# A nanobody against a GyrI-like protein

The target was a GyrI-like small molecule binding domain-containing protein from Paenibacillaceae.

Target sequence: MEFNFSIVERDEMFLLGIKQVISEDDEEQLYKFFDGIVQDGRYLKLFSSQKENMGEWNIYTSNSQIDGSGNYLFMVATELNHHIDLSKLDGMNLDFMHVLSAKWLTIRVSSHDEMKAVHKRTILDKCIEDLGYRLDFHYNKPIMEFQPIACTQNPPYLDFWMPVQKV

Starting nanobody, numbered sequentially along the chain: QVQLVESGGGLVQPGGSLRLSCAASGFTLSDASMNWYRQVPGQGLEWVTSINYLGELFYADSVKGRFTVSRDNPKSTVSLQMNSLKPEDTGVYYCMAIIYLGGAFPHWGQGTQVTVSS

Computed backbone of the complex, before any changes:
Amino acid sequence: MEFNFSIVERDEMFLLGIKQVISEDDEEQLYKFFDGIVQDGRYLKLFSSQKENMGEWNIYTSNSQIDGSGNYLFMVATELNHHIDLSKLDGMNLDFMHVLSAKWLTIRVSSHDEMKAVHKRTILDKCIEDLGYRLDFHYNKPIMEFQPIACTQNPPYLDFWMPVQKV
Amino acid sequence: QVQLVESGGGLVQPGGSLRLSCAASGFTLSDASMNWYRQVPGQGLEWVTSINYLGELFYADSVKGRFTVSRDNPKSTVSLQMNSLKPEDTGVYYCMAIIYLGGAFPHWGQGTQVTVSS
């Protein structure tokens, strides 16, 4: 399976969203978390703040409290910028994340087989290594997914963003 | 290509019933949690009901006992049986899928209009 990738540099980002600690060994914890924020209204309320359809960021990271525990931090987020109507978020208890300026390997996928494949860590690690890079991962340089918020016939796609350094 | 197509909306009198259908294509229905939302005039979107990837059923308090969600995996359809309809149930009803393939991938249908009026 071949992926279409790019290397890009991007300035810092500020994210507003909902964090959850997830076990690396139990994908169903992620699914249960996501279902929960859908069912309690937080998912829609978060993205209703976007004045224009800017999309959803899904964040995978770690910090010193959970590093080495077999867990990771997941965050479903909107980018915090001038396109956000903060009044739509009144009363929400949201988490904030600062994503540092970094060099990124980006991969766009649009089929379910590709989307499934990029979630297997070993495929991503091989892709980075074959290109002469190594992962530059830490709390403020997370692995990120971008998905447009679409309610139409447009084909779904996902952009994977992986922080990298040239080897 | 993922598609969700809602149908079965219409005009019904208070106390009446409607059955909505969501035809899903482009993914395996058992890999997804399926949700119904409604856009109520003047109130925005609200969650109505879910049938999750495990087949567990969840309902908003405002519809418990009146609405029933079900899923037919071989036919790739999700249905919403709406009984004892009230004027406040009026709105555009959307089917929304969260497809779980290691991550979470939301998709929305186009919506179907339900109008409860005498």
């Amino acid at each position: 399976m071949e992926f279409n990738f790019s290397i890009v540099e991007r300035d810092e980002m500020f994210l507003l969203g909902i964090k959850q600690v997830i076990s690396e060994d139990d994908e169903e914890q992620l699914y249960k978390f996501f279902d929960g924020i859908v069912q309690d209204g937080r998912y829609l309320k978060l993205f209703s703040s976007q004045k224009e359809n800017m999309g959803e960021w899904n964040i995978y990271t770690s910090n010193s409290q959970i590093d080495g525990s077999g867990n990771y931090l997941f965050m479903v987020a909107t980018e915090l910028n001038h396109h956000i109507d903060l009044s739509k978020l009144d009363g929400m208890n949201l988490d904030f994340m600062h994503v540092l300026s970094a060099k990124w390997l980006t991969i766009r996928v649009s089929s379910h087989d590709e989307m499934k494949a990029v979630h297997k860590r070993t495929i991503l690690d091989k892709c980075i290594e074959d290109l002469g890079y190594r992962l530059d991962f830490h709390y403020n340089k997370p692995i990120m997914e971008f998905q447009p918020i679409a309610c139409t016939q447009n084909p779904p796609y996902l952009d994977f963003w992986m922080p990298v350094q040239k080897v | 290509q993922v598609q969700l197509v809602e149908s079965g909306g219409g005009l019904v009198q208070p106390g009446g019933s409607l059955r909505l259908s969501c035809a899903a294509s482009g993914f395996t229905l058992s890999d997804a949690s399926m949700n119904w939302y409604r856009q109520v005039p003047g109130q925005g979107l609200e969650w109505v009901t879910s049938i999750n990837y495990l087949g567990e059923l969840f309902y908003a308090d405002s519809v418990k006992g009146r609405f029933t969600v079900s899923r037919d995996n071989p036919k790739s359809t999700v249905s919403l049986q709406m009984n004892s309809l009230k004027p406040e149930d009026t709105g555009v009803y959307y089917c929304m899928a969260i497809i779980y393939l290691g991550g979470a991938f939301p998709h929305w249908g186009q919506g179907t209009q339900v109008t409860v009026s005498s």

All structures and binding changes described here were computed predictions, not experimental observations.

## Trial 1: F27W + Y53F

With F27W + Y53F in the binder, predicted affinity rose above that of the starting design. In CDR1, W27 lay against target H112, as the phenylalanine had. In CDR2, F53 kept the tyrosine's contacts with target E28 and Y31 and also reached K32, whose aliphatic stem may suit a ring without a hydroxyl. Elsewhere, the backbone of binder L101 gained a hydrogen bond to target H119. Both substitutions were carried forward, and this design became the incumbent.

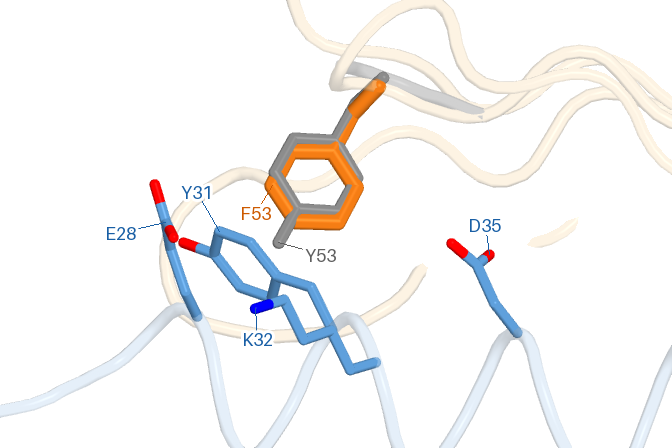
Y53F beside target E28, Y31, K32 and D35, with the old side chain gray, the new one orange and target residues blue. Throughout, dashed lines are the polar contacts of just the one model drawn; the text follows the consensus of the predictions, so the two can differ.

## Trial 2: S50Y + F58H

The S50Y + F58H variant was predicted to bind far less strongly than the incumbent. Both CDR2 positions already touched target Q39, and both replacements kept that contact while adding hydrogen bonds to it. The contacts therefore did not explain the loss, although a tyrosine in place of a small serine may have crowded its neighbors. The pair was discarded.

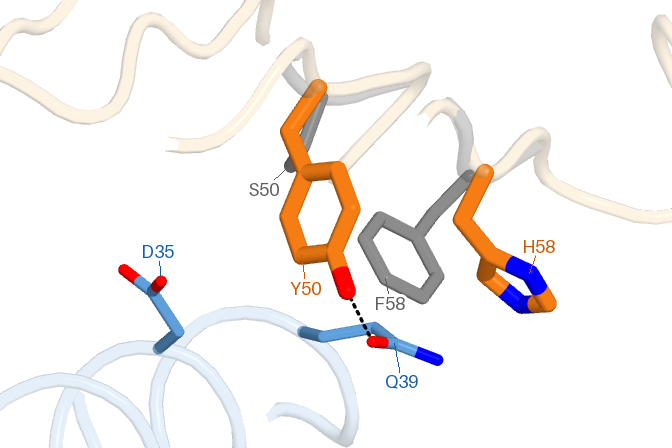
S50Y + F58H near target D35 and Q39.

## Trial 3: F58N

When F58N was made, the binder was expected to bind about as well as the incumbent. Asparagine still rested against target Q39, while binder S50 exchanged its packing contact with that glutamine for a hydrogen bond. An aromatic ring at position 58 thus appeared dispensable, but the substitution offered no advantage and F58 stayed.

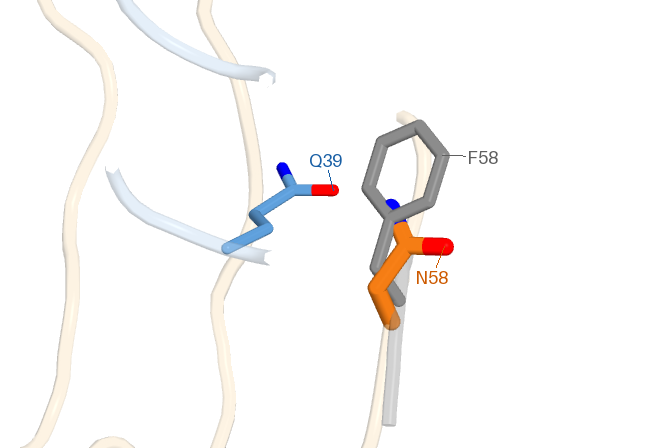
F58N next to target Q39.

## Trial 4: F58L + I98L

Putting F58L + I98L into the binder made computed affinity fall far below the incumbent's. L58 still met target Q39. In CDR3, I98 had spanned target F34 and V38, a helical turn apart, whereas L98 reached only F34. Binder Y100 also lost its packing against target F34 and D35. Isoleucine's branching may have helped seat the loop on this helix, though its effect could not be separated from that of F58L. Neither substitution was kept.

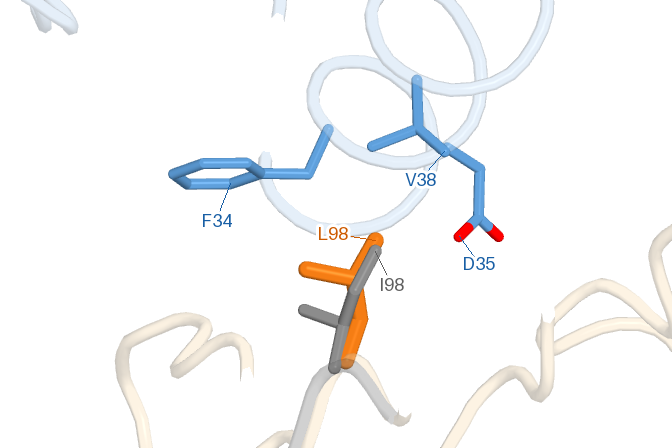
I98L with target F34, D35 and V38.

## Trial 5: W27F

The reversion W27F seemed to leave predicted affinity about where it was. The smaller ring only grazed target H112, against which the tryptophan had rested, and binder V2 lost its contact with the same histidine. Because this variant differed from the start by Y53F alone, it pointed to that substitution as the main source of the gain in trial 1. The incumbent retained W27.

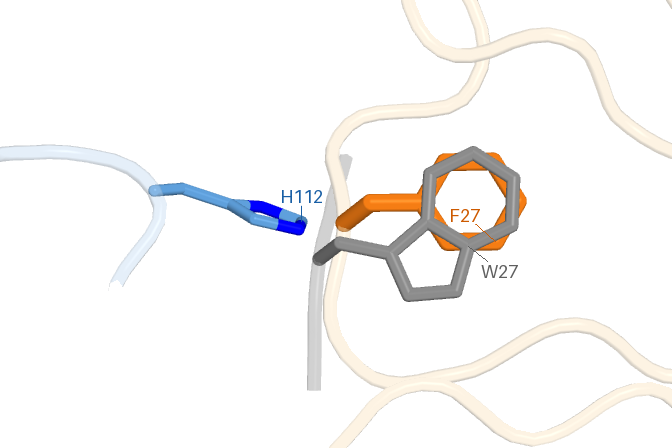
W27F beside target H112.

## Trial 6: Y100I + F105P

For Y100I + F105P, modelled binding deteriorated sharply against the incumbent. Binder Y100 had lain along target Y31, F34 and D35, hydrogen bonding to D35 and the Y31 backbone. Binder F105 had nestled against target M115, H119 and L158. The variant could not be placed reliably on the target, so its contacts were unknown. Removing both CDR3 aromatic rings while constraining the backbone with proline plausibly undermined the loop's fit. The pair was rejected.

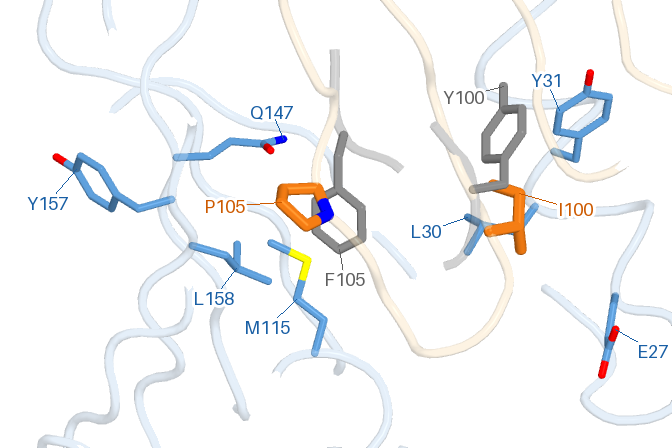
Y100I + F105P among target residues including Y31, M115, Y157 and L158.

## Trial 7: A104Y

Once the binder carried A104Y, its predicted affinity fell below the incumbent's. This CDR3 alanine had touched target F34 and made a backbone hydrogen bond to Q147. Tyrosine kept F34, reached target E56, N58 and F74, and hydrogen bonded to E56 and N58. However, the Q147 bond disappeared, and binder M96, P106 and W108 lost contact with target V38, F34 and L44, respectively. Accommodating the ring probably cost more than its new contacts repaid. A104 remained.

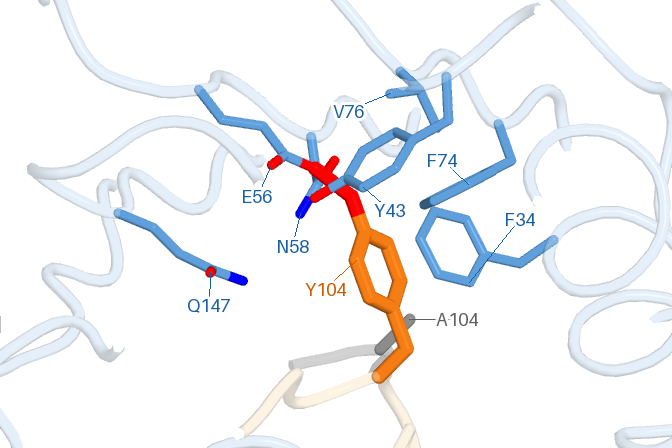
A104Y amid target residues including F34, E56, N58, F74 and Q147.

## Trial 8: F58E + P106Y

The F58E + P106Y variant was computed to bind about as strongly as the incumbent. E58 preserved the contact with target Q39. In CDR3, Y106 gave up proline's contact with target F34 for Y43, E56 and Q147, hydrogen bonding to E56 and, through its backbone, to Q147. Binder F105 gained contacts too, but binder Y37 and M96 lost target V38, and binder I98 lost target F34. These gains and losses may have cancelled. Neither substitution was adopted.

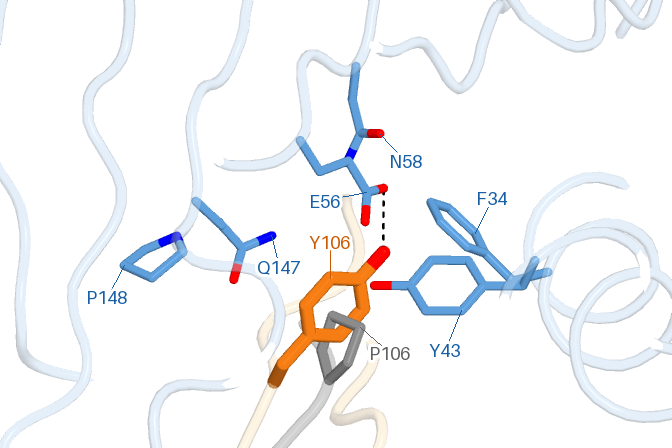
P106Y near target residues including F34, Y43, E56 and Q147.

## Trial 9: L101G + F105W

With L101G + F105W made, the binder was predicted to bind better than the incumbent. W105 kept the phenylalanine's contacts with target M115 and L158, left H119, and extended over V109, S110, S111 and Y157. G101 surrendered leucine's contacts with target H112, M115 and K116, and its backbone bonded to target Y31 instead of H119. Binder D31 gained a salt bridge to target K116, while binder A104 lost its bond to target Q147.

The broader indole may have filled its site more fully while glycine let CDR3 resettle, but neither effect was isolated. Both substitutions entered the incumbent.

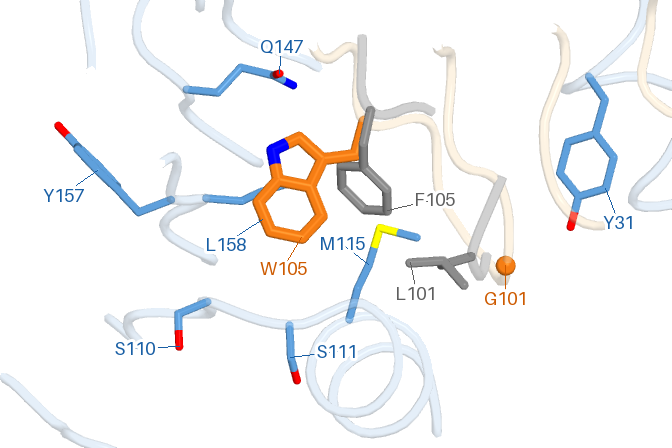
L101G + F105W with target residues including Y31, S110, S111, M115, Y157 and L158.

## Trial 10: P106K

Introducing P106K raised modelled affinity above that of the new incumbent. Proline had contacted only target F34. Lysine held that contact, added Y43, formed a salt bridge with E56 and made a backbone hydrogen bond to Q147. Binder A104 also recovered its bond to target Q147.

The tyrosine in trial 8 had reached similar partners in a different background without a net gain. Lysine's advantage may have been a flexible stem that stayed against target F34 while its positive tip paired with the carboxylate. P106K was carried forward.

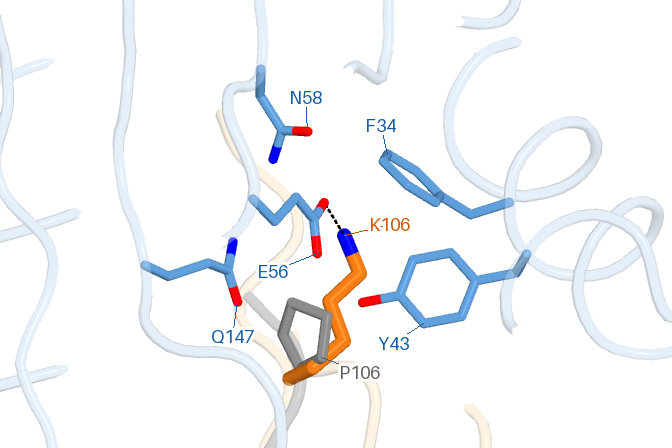
P106K beside target F34, Y43, E56, N58 and Q147.

## Trial 11: N52K + F53E

N52K + F53E appeared to leave predicted affinity far lower than the incumbent's. K52 formed a salt bridge with target D35, which asparagine had scarcely reached. E53, however, found no lasting partner where phenylalanine had covered target E28, Y31 and K32. Losing the ring and bringing a negative charge near target E28 probably outweighed the new ion pair, although the lysine could also have contributed. Both were dropped.

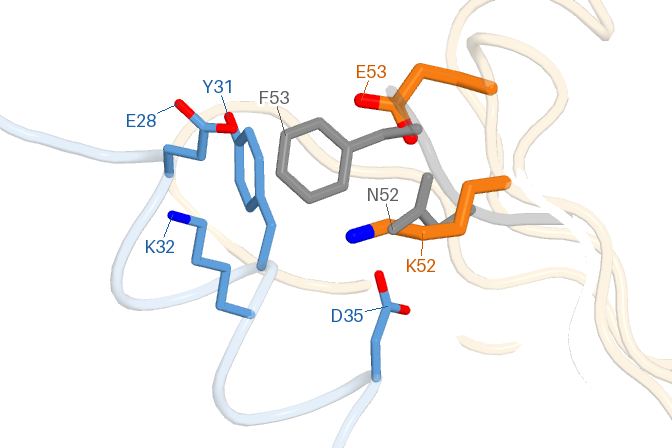
N52K + F53E facing target E28, Y31, K32 and D35.

## Trial 12: F58V + W105F

With F58V + W105F, computed binding deteriorated greatly relative to the incumbent. V58 still touched target Q39, and F105 kept the tryptophan's partners except target V109, so the contacts explained little of so large a loss. The outcome was consistent with a preference for the larger ring at position 105. Yet the earlier tolerance of asparagine at position 58 did not establish that valine was harmless. The incumbent stood.

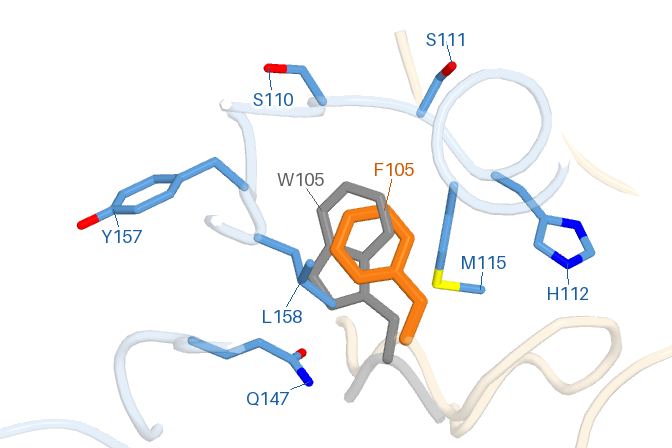
W105F among target residues including S110, S111, M115, Y157 and L158.

## Trial 13: N35E + Y100S

When the binder carried N35E + Y100S, its expected affinity fell below the incumbent's. In CDR1, N35 had only brushed target V38, and glutamate placed a negative charge close to target D35. S100 made only glancing contacts, losing tyrosine's packing against target Y31 and F34 and its hydrogen bonds to Y31, D35 and H112. Binder S33 also lost its bond to target D35, though binder N52 gained one. Charge repulsion and the missing ring were both plausible causes, and neither substitution was retained.

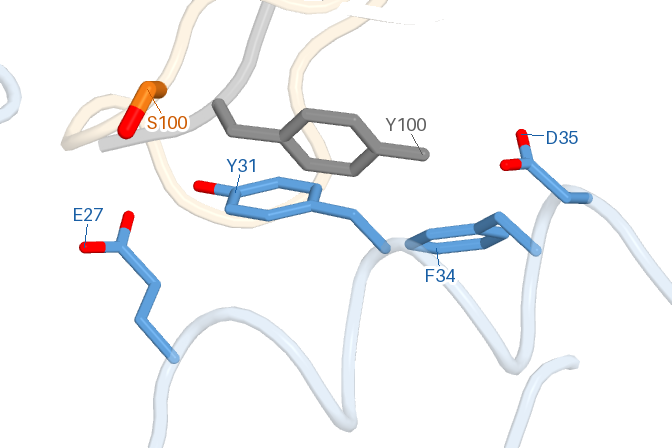
Y100S near target E27, Y31, F34 and D35.

## Trial 14: F53H

The F53H variant was modelled as binding less strongly than the incumbent. Histidine stayed against target E28 and Y31 and added a hydrogen bond to E28, but lost K32. Tyrosine and glutamate at this position had also lacked that contact. Together, these variants suggested that this patch, despite its charged residues, favored a nonpolar ring lying across it. F53 was kept.

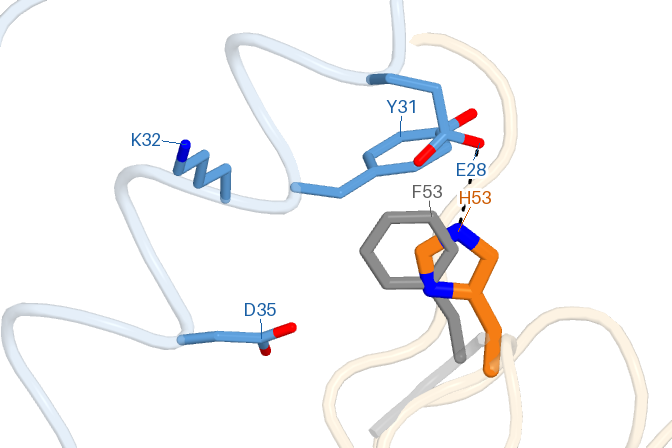
F53H with target E28, Y31, K32 and D35.

## Trial 15: N35M + F58L

After N35M + F58L was made, the binder was predicted to bind worse than the incumbent. Methionine settled against target D35 and V38, where asparagine had made little contact, while L58 all but lost phenylalanine's hold on target Q39. Every variant with leucine or valine at position 58 had fared poorly, but each carried a second substitution, so the blame remained uncertain. The pair was set aside.

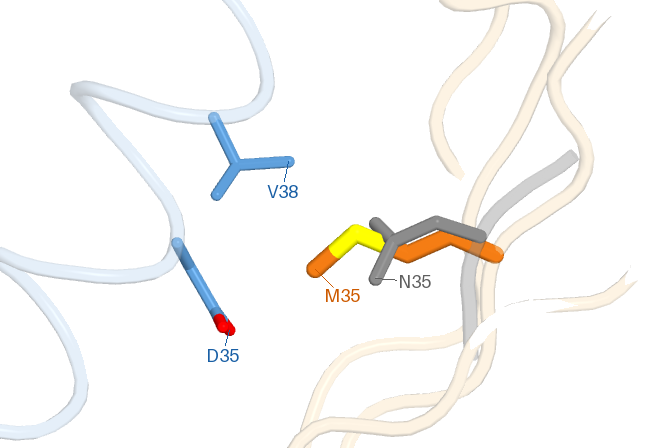
N35M next to target D35 and V38.

## Trial 16: G103S

When G103S was put into the binder, predicted affinity held near the incumbent's. This CDR3 glycine had only skimmed target Y60, M115, H119 and E145. Serine leaned on M115 and hydrogen bonded to H119 and E145, and the backbone of binder G102 gained a bond to target Y60. The new bonds may merely have repaid the cost of stripping water from polar groups. G103 stayed.

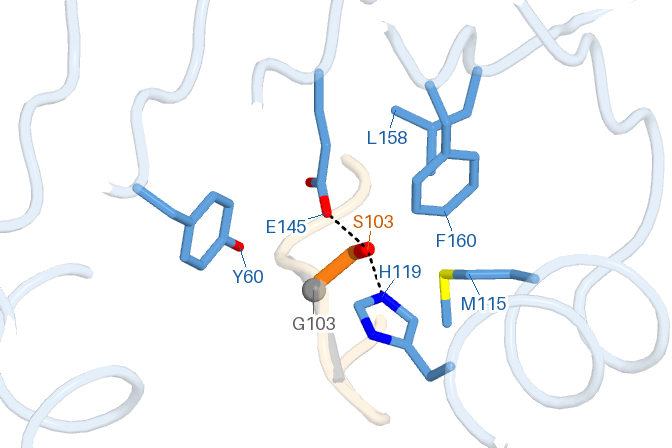
G103S amid target Y60, M115, H119, E145, L158 and F160.

## The final design and the target's preferences

The best design was the incumbent from trial 10, carrying F27W + Y53F + L101G + F105W + P106K. It was predicted to bind far better than the start, with a confidently modelled interface.

Final sequence: QVQLVESGGGLVQPGGSLRLSCAASGWTLSDASMNWYRQVPGQGLEWVTSINFLGELFYADSVKGRFTVSRDNPKSTVSLQMNSLKPEDTGVYYCMAIIYGGGAWKHWGQGTQVTVSS

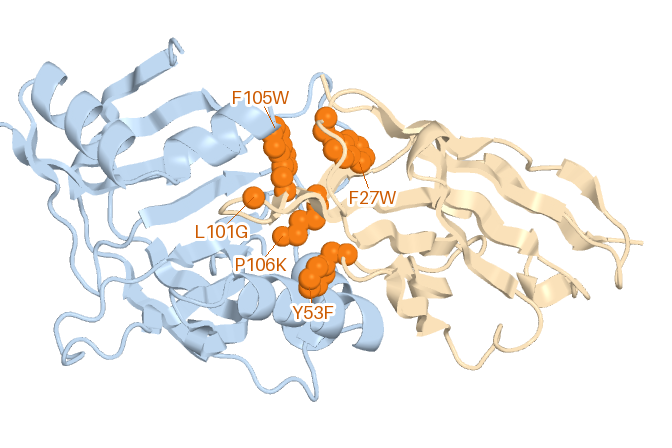
The whole final complex, with the target pale blue, the binder pale orange and side chains that differ from the start as orange spheres.

The predictions favored an interface carried largely by CDR3. Binder Y100 supplied a ring and hydrogen bonds to the target helix bearing Y31, F34 and D35. A large aromatic at binder position 105, introduced together with glycine at 101, covered target V109 to S111, M115 and P156 to L158. Lysine at binder position 106 combined packing against target F34 and Y43 with a salt bridge to E56, while alanine suited position 104 better than tyrosine did.

Outside CDR3, the predictions favored a nonpolar ring at binder position 53, across target E28, Y31 and K32. Binder S33 bonded to target D35, and framework residues Y37, L45, W47 and W108 covered target V38, Q39, L44 and A150, though none of these binder residues was varied. Binder positions 27, 58 and 103 tolerated phenylalanine, asparagine and serine, respectively.

The predictions disfavored histidine at binder position 53 and tyrosine at 104. On the weaker evidence of paired substitutions, they also argued against acidic residues at 35 or 53, tyrosine at 50, leucine at 98, aliphatic residues at 58, and replacing Y100 or W105. Added hydrogen bonds alone were a poor guide to predicted affinity, especially when they came at the expense of existing packing.